# A nanobody against a nuclear transport factor 2 family protein

Our site has a glycine in one of its helices. With no side chain, it leaves a low spot where a binder can come close to the backbone. The target is a nuclear transport factor 2 family protein from Gammaproteobacteria, possibly a single domain of it, and the binder is a nanobody of 120 residues.

Here is the target: MSIESNLNMANQFLARLGSGEAPETIAQMFSADLDWIIPGEAGVLPWVGHQTGRSAIINFLRESSHMIERVGLDVHEVLASDNRAIIFGELASRVVSTGKTIETAYAIVLTIADDQITRFLMLEDSLATAIAARAD

And here is the starting nanobody: EVQLVESGGGLVQAGGSLRLSCAASGFTLSDFWTYWYRQAPGKEREWVAAILRNGSTAYADSVKGRFTISRDNSKNTVYLQMNSLKPEDTAVYYCNVLNLGIRKPPVEYWGQGTQVTVSS

Every structure is predicted, and every verdict on binding is computed from those structures rather than measured. Numbering runs sequentially along each chain, without an antibody scheme.

That glycine is target Gly18. The nanobody's Tyr35, in the CDR1 loop, lies over it and over target Ala15 and Ser19. In CDR2, Leu52 rests on the same helix, while CDR3 reaches the strands around target Leu73 and Glu90. Each mutant is built on the best design so far, our working design, and compared with it.

## The helix and the neighboring strand

We begin with serine in place of Tyr35, arginine in place of both Ala50 and Tyr59 in CDR2, and valine in place of Leu100 in CDR3. This mutant ranks far lower, with no reliable docking. Serine probably cannot reproduce tyrosine's cover of the helix or its hydrogen bond to the backbone of target Ala15. Valine also has less reach toward target Leu73, but the blame cannot be divided.

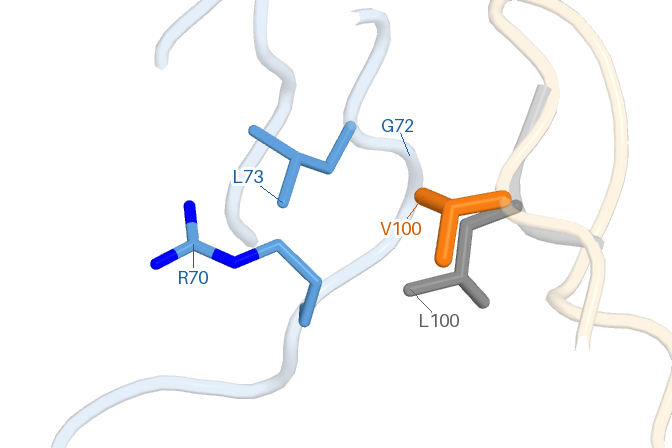
Valine in place of Leu100, laid onto the earlier pose near target Arg70, Gly72 and Leu73, with the old side chain gray, the new one orange and target residues blue. Only one of the repeated predictions is pictured each time, with dashes for its possible hydrogen bonds; the text counts only contacts that most of the models share.

Next come phenylalanine in place of Leu52, histidine in place of Tyr59, tryptophan in place of Leu100 and proline in place of Lys104. Again the mutant ranks far lower, and its position on the target is uncertain. Tryptophan may be too bulky where leucine meets target Leu73, and proline may constrain CDR3.

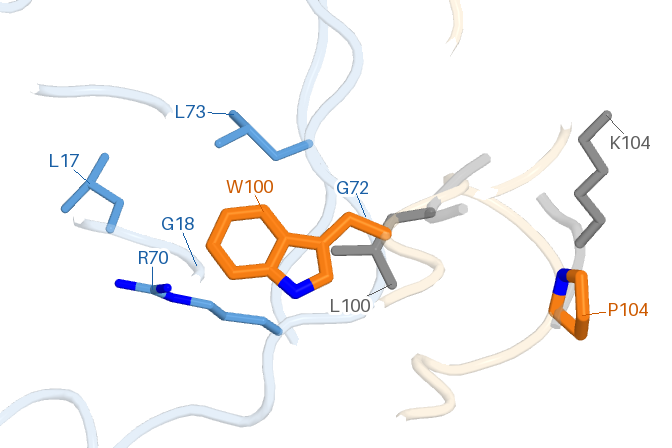
Tryptophan in place of Leu100 and proline in place of Lys104, with target Leu17, Gly18, Arg70, Gly72 and Leu73.

Now take phenylalanine in place of Leu52, isoleucine in place of both Thr57 and Leu100, and arginine in place of Pro106. The mutant ranks higher and becomes the working design. Phe52 covers target Asn11, Leu14 and Ala15 as leucine does, with a broader, flatter face. Ile100 makes a backbone-to-backbone hydrogen bond with target Leu73, perhaps because its branched side chain favors an extended conformation. Ile57 and Arg106 contribute little direct contact.

Nearby, Tyr35 takes over from Tyr37 in bonding to the backbone of target Ser19. Framework Trp47 gains contact with target Ala15 and Glu21, while Ser56 lets go of target Asn11. The credit belongs to the changes as a set.

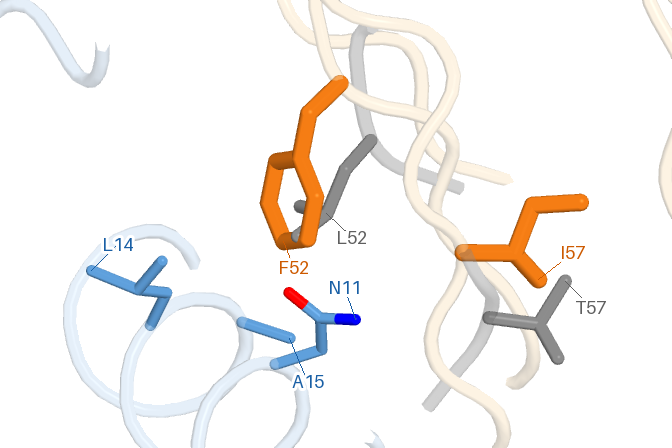
Phenylalanine in place of Leu52 and isoleucine in place of Thr57, with target Asn11, Leu14 and Ala15.

## Tyr35 and the CDR2 loop

We try phenylalanine in place of Tyr35, tyrosine in place of both Phe52 and Asn54, and glutamate in place of Gly101. The result ranks far lower and yields no trustworthy complex. Position 35 loses the hydroxyl that can bond to the backbone of target Ala15 and Ser19, while position 52 gains one over a largely nonpolar patch. Either could be costly, as could an acid near target Asp74.

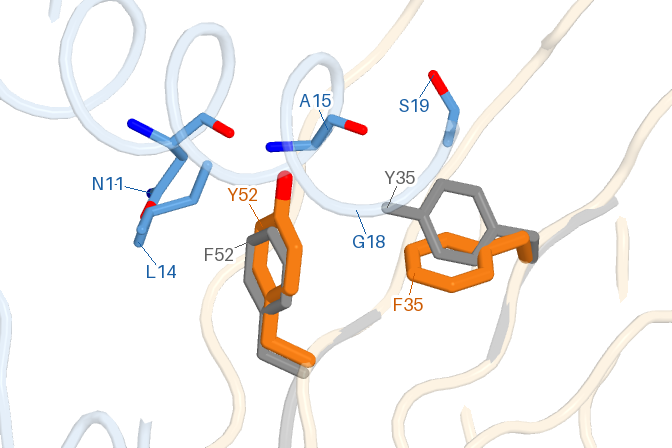
Phenylalanine in place of Tyr35 and tyrosine in place of Phe52, laid onto the earlier pose by target Asn11, Leu14, Ala15, Gly18 and Ser19.

Within CDR2, we put lysine in place of both Ala50 and Arg53, tryptophan in place of Phe52, and proline in place of Ala58. This ranks far lower too, and the model cannot place it with confidence. Ala50 sits close to target Ala15, so a long charged chain there may crowd the helix, especially beside an enlarged ring.

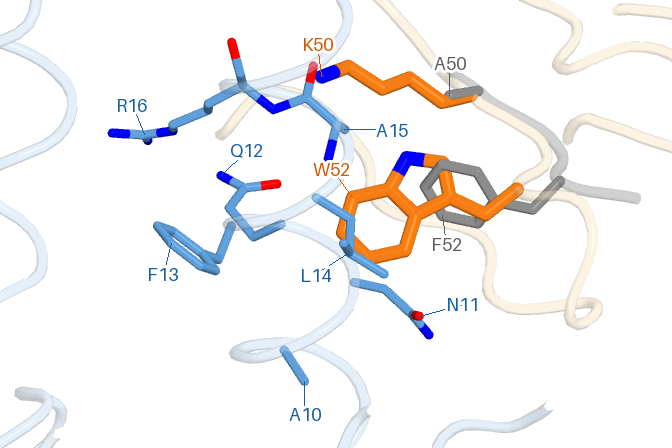
Tryptophan in place of Phe52 and lysine in place of Ala50, laid onto the earlier pose along target Ala10 through Arg16.

With aspartate in place of Tyr35 and valine in place of Ile100, the mutant ranks far lower. No convincing pose emerges. Aspartate removes the ring over target Gly18 and brings a negative charge toward backbone carbonyls, a plausible mismatch. Valine could in principle keep the backbone bond to target Leu73, but it is not cleared.

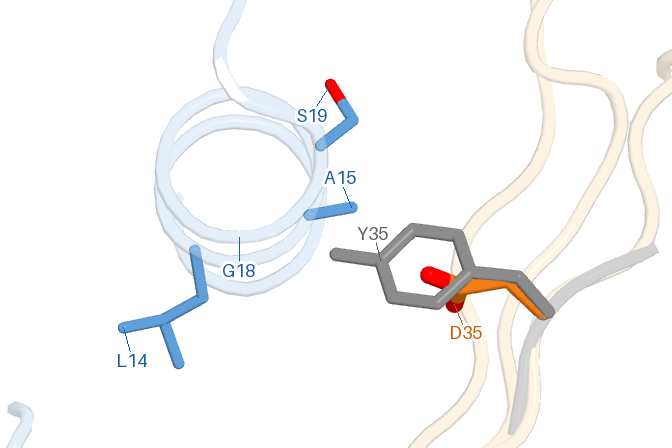
Aspartate in place of Tyr35, laid onto the earlier pose beside target Leu14, Ala15, Gly18 and Ser19.

The next mutant has lysine in place of Arg53, valine in place of Ser56, serine in place of Ala58 and methionine in place of Ile100. It ranks far lower, without a dependable binding mode. Lysine may not reproduce arginine's salt bridge to target Asp74, and flexible methionine may brace the backbone less well against target Leu73.

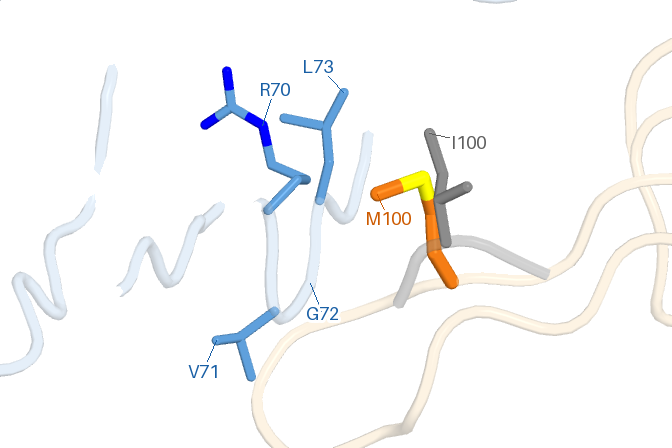
Methionine in place of Ile100, with target Arg70, Val71, Gly72 and Leu73.

## The loops around target Asp74

Consider phenylalanine in place of Arg53 and glycine in place of Arg103, in CDR3. The pair ranks lower, though less severely. Both arginines give up salt bridges, the first to target Asp74 and the second to target Glu103. In return, Phe53 only brushes target Val75 and Gly103 makes no lasting contact, which seems a poor exchange.

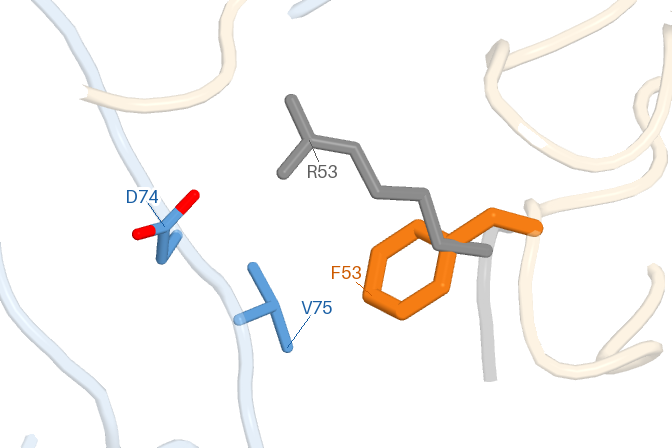
Phenylalanine in place of Arg53, with target Asp74 and Val75.

Then we have isoleucine in place of Trp33, lysine in place of both Arg53 and Ile102, and serine in place of Ala58. This one ranks far lower, and its docking is unresolved. Trp33, in CDR1, normally lies on target Leu14 and Val75, and Ile102 on the strands around target Gly72 and Leu91. Shrinking one nonpolar anchor while charging the other probably removes too much packing.

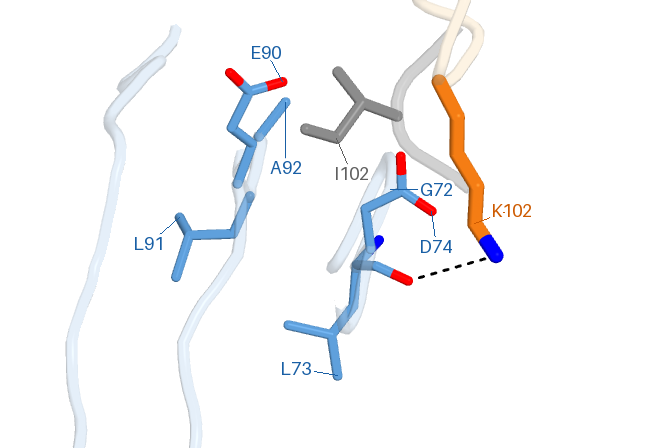
Lysine in place of Ile102, with target Gly72, Leu73, Asp74, Glu90, Leu91 and Ala92.

Leucine in place of Ile57, proline in place of Ala58 and methionine in place of Leu98 give a mutant that ranks far lower. No pose is credible. Ala58 packs against target Asn11, and proline may distort the backbone there. Methionine may also fit differently where Leu98, in CDR3, meets target Gly18.

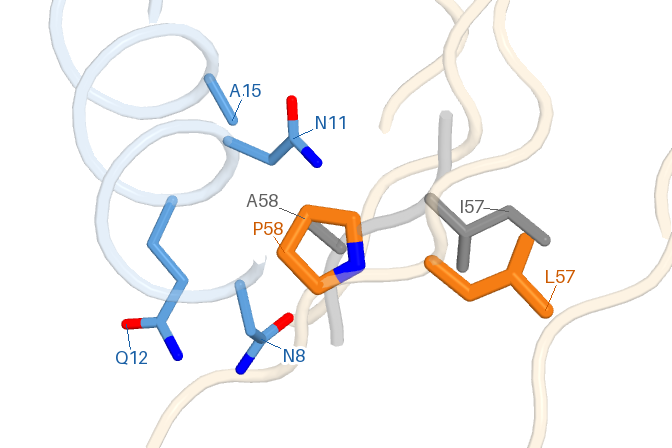
Proline in place of Ala58 and leucine in place of Ile57, with target Asn8, Asn11, Gln12 and Ala15.

In CDR3, we put isoleucine in place of Leu98, arginine in place of Gly101 and glycine in place of Arg103. This combination ranks higher, and we carry it forward. Ile98 keeps the contact with target Gly18. Arg101 only skims target Val71, Gly72 and Asp74, though its charge may suit the acidic neighborhood. The contacts do not explain the gain, but the bridge to target Glu103 is evidently dispensable here. That points to position 53 as the likelier problem in the earlier Gly103 mutant.

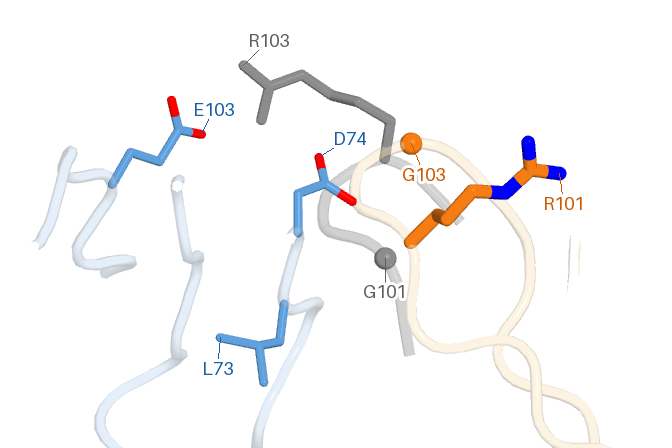
Arginine in place of Gly101 and glycine in place of Arg103, with target Leu73, Asp74 and Glu103.

## Position 52 on the helix face

Put methionine in place of both Phe52 and Arg106, and the mutant ranks far lower. Met52 still touches target Asn11 and Leu14 but loses Ala15, suggesting that a thin, flexible chain covers the patch less well. Met106 also gives up a hydrogen bond that Arg106 now makes to the backbone of target Arg70, so both changes may matter.

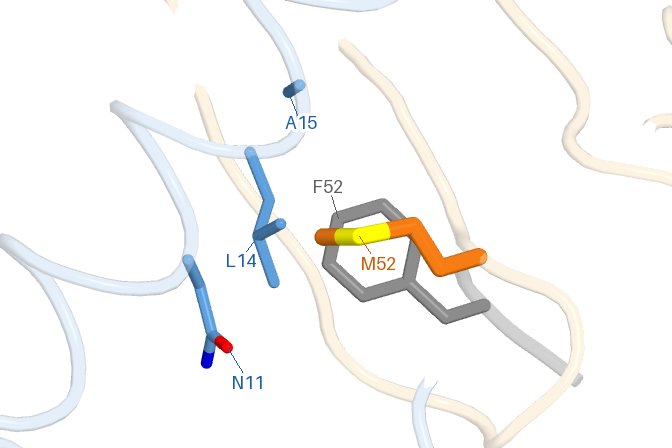
Methionine in place of Phe52, with target Asn11, Leu14 and Ala15.

We next use leucine in place of both Phe52 and Ile102, tyrosine in place of Ala58, and methionine in place of Ile100. The mutant ranks far lower and finds no assured fit. Leu52 docks in the starting design, so it is unlikely to be the whole explanation. Tyrosine may crowd target Asn11, and the strands may be sensitive to the shape of the nonpolar residues on them.

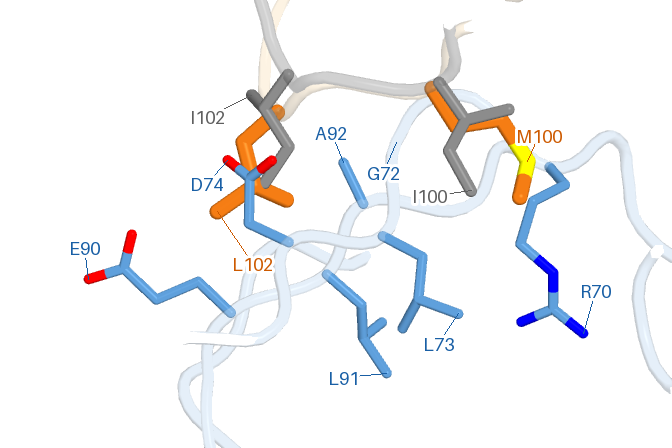
Leucine in place of Ile102 and methionine in place of Ile100, with target Arg70, Gly72, Leu73, Asp74, Glu90, Leu91 and Ala92.

What about tryptophan in place of Tyr35, arginine in place of Phe52 and leucine in place of Ile57? Together they rank far lower, leaving the pose in doubt. Tryptophan lacks the hydroxyl that suits the backbone of target Ala15 and Ser19, and arginine brings charge to target Leu14. Both plausibly upset the fit to the helix.

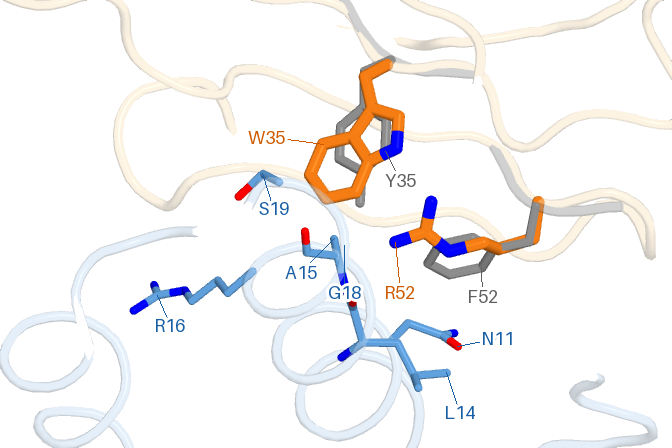
Tryptophan in place of Tyr35 and arginine in place of Phe52, laid onto the earlier pose by target Asn11, Leu14, Ala15, Arg16, Gly18 and Ser19.

## The rim and the strands

With tyrosine in place of Phe32 in CDR1 and serine in place of Val107 in CDR3, the ranking is about level, and the working design stays. Neither position holds a contact with the target before or after, which probably explains the indifference.

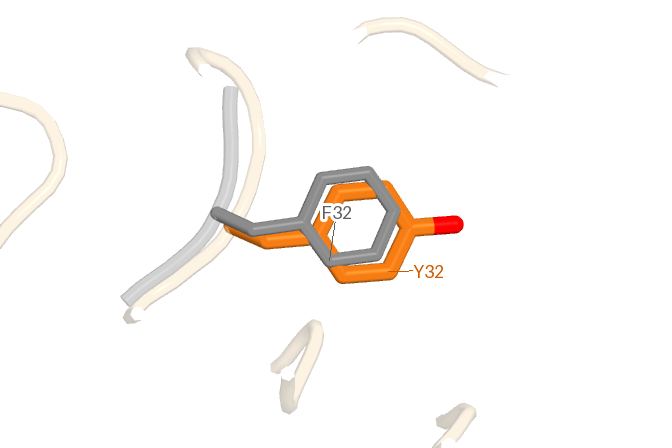
Tyrosine in place of Phe32, with no target residue near enough to draw.

Now we try isoleucine in place of Leu29 in CDR1 and aspartate in place of Arg53. The mutant ranks higher and takes over as the working design. By this stage Arg53 only grazes target Asp74, so there is no salt bridge left to lose. Neither new residue contacts the target steadily, but neighboring Asn54 gains a hydrogen bond to the backbone of target Val75. The benefit may come indirectly, through loop shape.

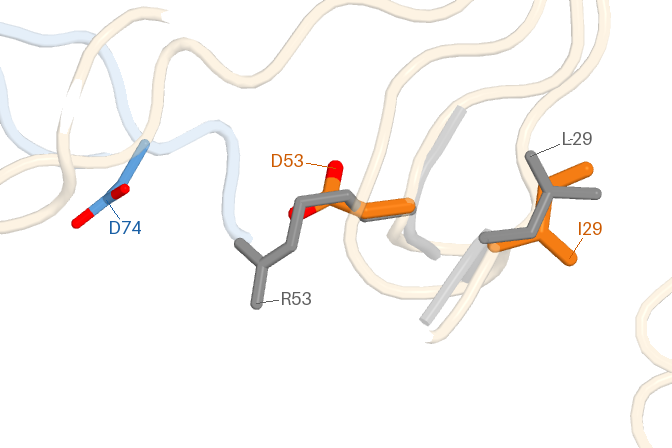
Aspartate in place of Arg53 and isoleucine in place of Leu29, with target Asp74.

Arginine in place of both Phe52 and Ile102, with glutamate in place of Arg101, ranks far lower. Yet Arg102 forms salt bridges with target Asp74 and Glu90, and Arg52 hydrogen-bonds to target Asn11. Against that, position 52 stops packing on the helix and position 102 loses its backbone bond to target Asp74. Trp33 leaves target Leu14, and Tyr35 cedes its bond with target Ser19 to Tyr37. Glu101 adds an acid near target Asp74. The new polar contacts apparently cannot repay these costs.

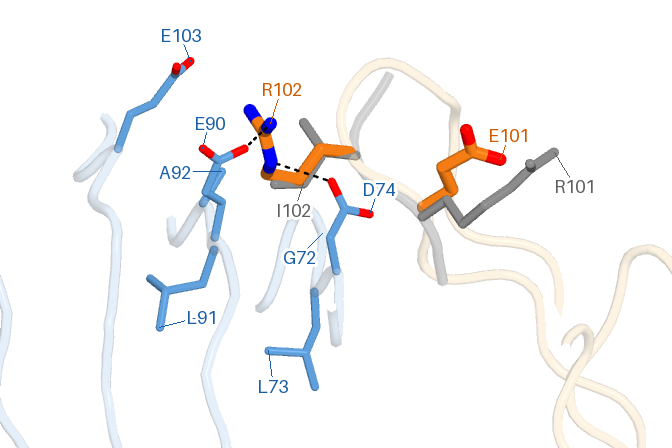
Arginine in place of Ile102 and glutamate in place of Arg101, with target Gly72, Leu73, Asp74, Glu90, Leu91, Ala92 and Glu103.

Take phenylalanine in place of Tyr35, glutamate in place of both Asn54 and Ile102, and leucine in place of Ile100. This mutant ranks far lower, with no secure placement. Glu102 would face target Asp74 and Glu90, inviting repulsion. The changes also put at risk the bonds from Tyr35, Asn54 and Ile100 to the target's backbone.

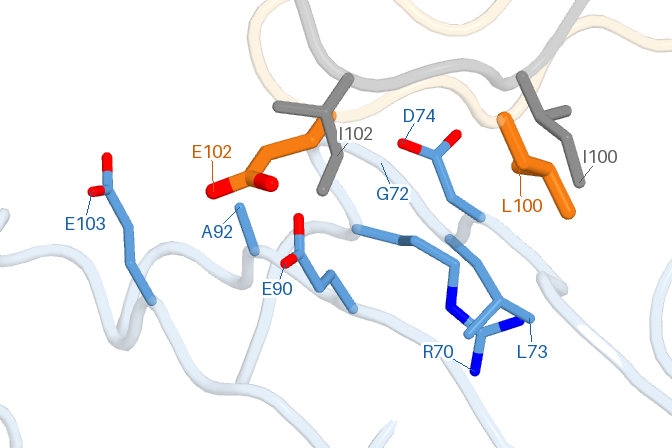
Glutamate in place of Ile102 and leucine in place of Ile100, with target Arg70, Gly72, Leu73, Asp74, Glu90, Ala92 and Glu103.

## The whole interface

The best design is the working design that gains Ile29 and Asp53, retaining Phe52, Ile57, Ile98, Ile100, Arg101, Gly103 and Arg106 from before. It ranks far higher than the start, and its predicted interface is confident.

Its sequence is: EVQLVESGGGLVQAGGSLRLSCAASGFTISDFWTYWYRQAPGKEREWVAAIFDNGSIAYADSVKGRFTISRDNSKNTVYLQMNSLKPEDTAVYYCNVINIRIGKPRVEYWGQGTQVTVSS

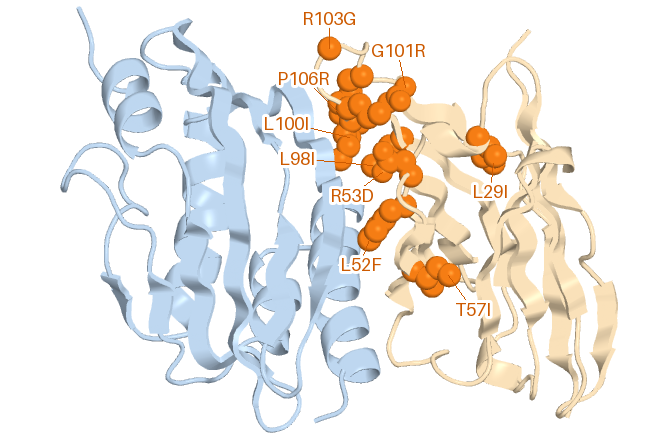
The final complex, with the target pale blue, the binder pale orange and side chains that differ from the start as orange spheres.

So what does this target want? No mutant carries a lone change, so our preferences are inferences. On the helix, the predictions favor aromatic cover: Phe52 over target Asn11, Leu14 and Ala15, flanked by Trp33 and Trp47. They favor Tyr35, whose ring covers target Gly18 and whose hydroxyl can reach the backbone, with nonpolar Ile98 alongside and small alanines at 50 and 58.

On the strands, they favor isoleucine at 100 and 102, combining packing with backbone bonds to target Leu73 and Asp74, and Asn54 bonding to target Val75. Salt bridges from positions 53 and 103 appear optional, and positions 32 and 107 look tolerant. The predictions argue against replacing Tyr35, crowding CDR2, or putting charge at 52 or 102, even where the target offers an opposite charge.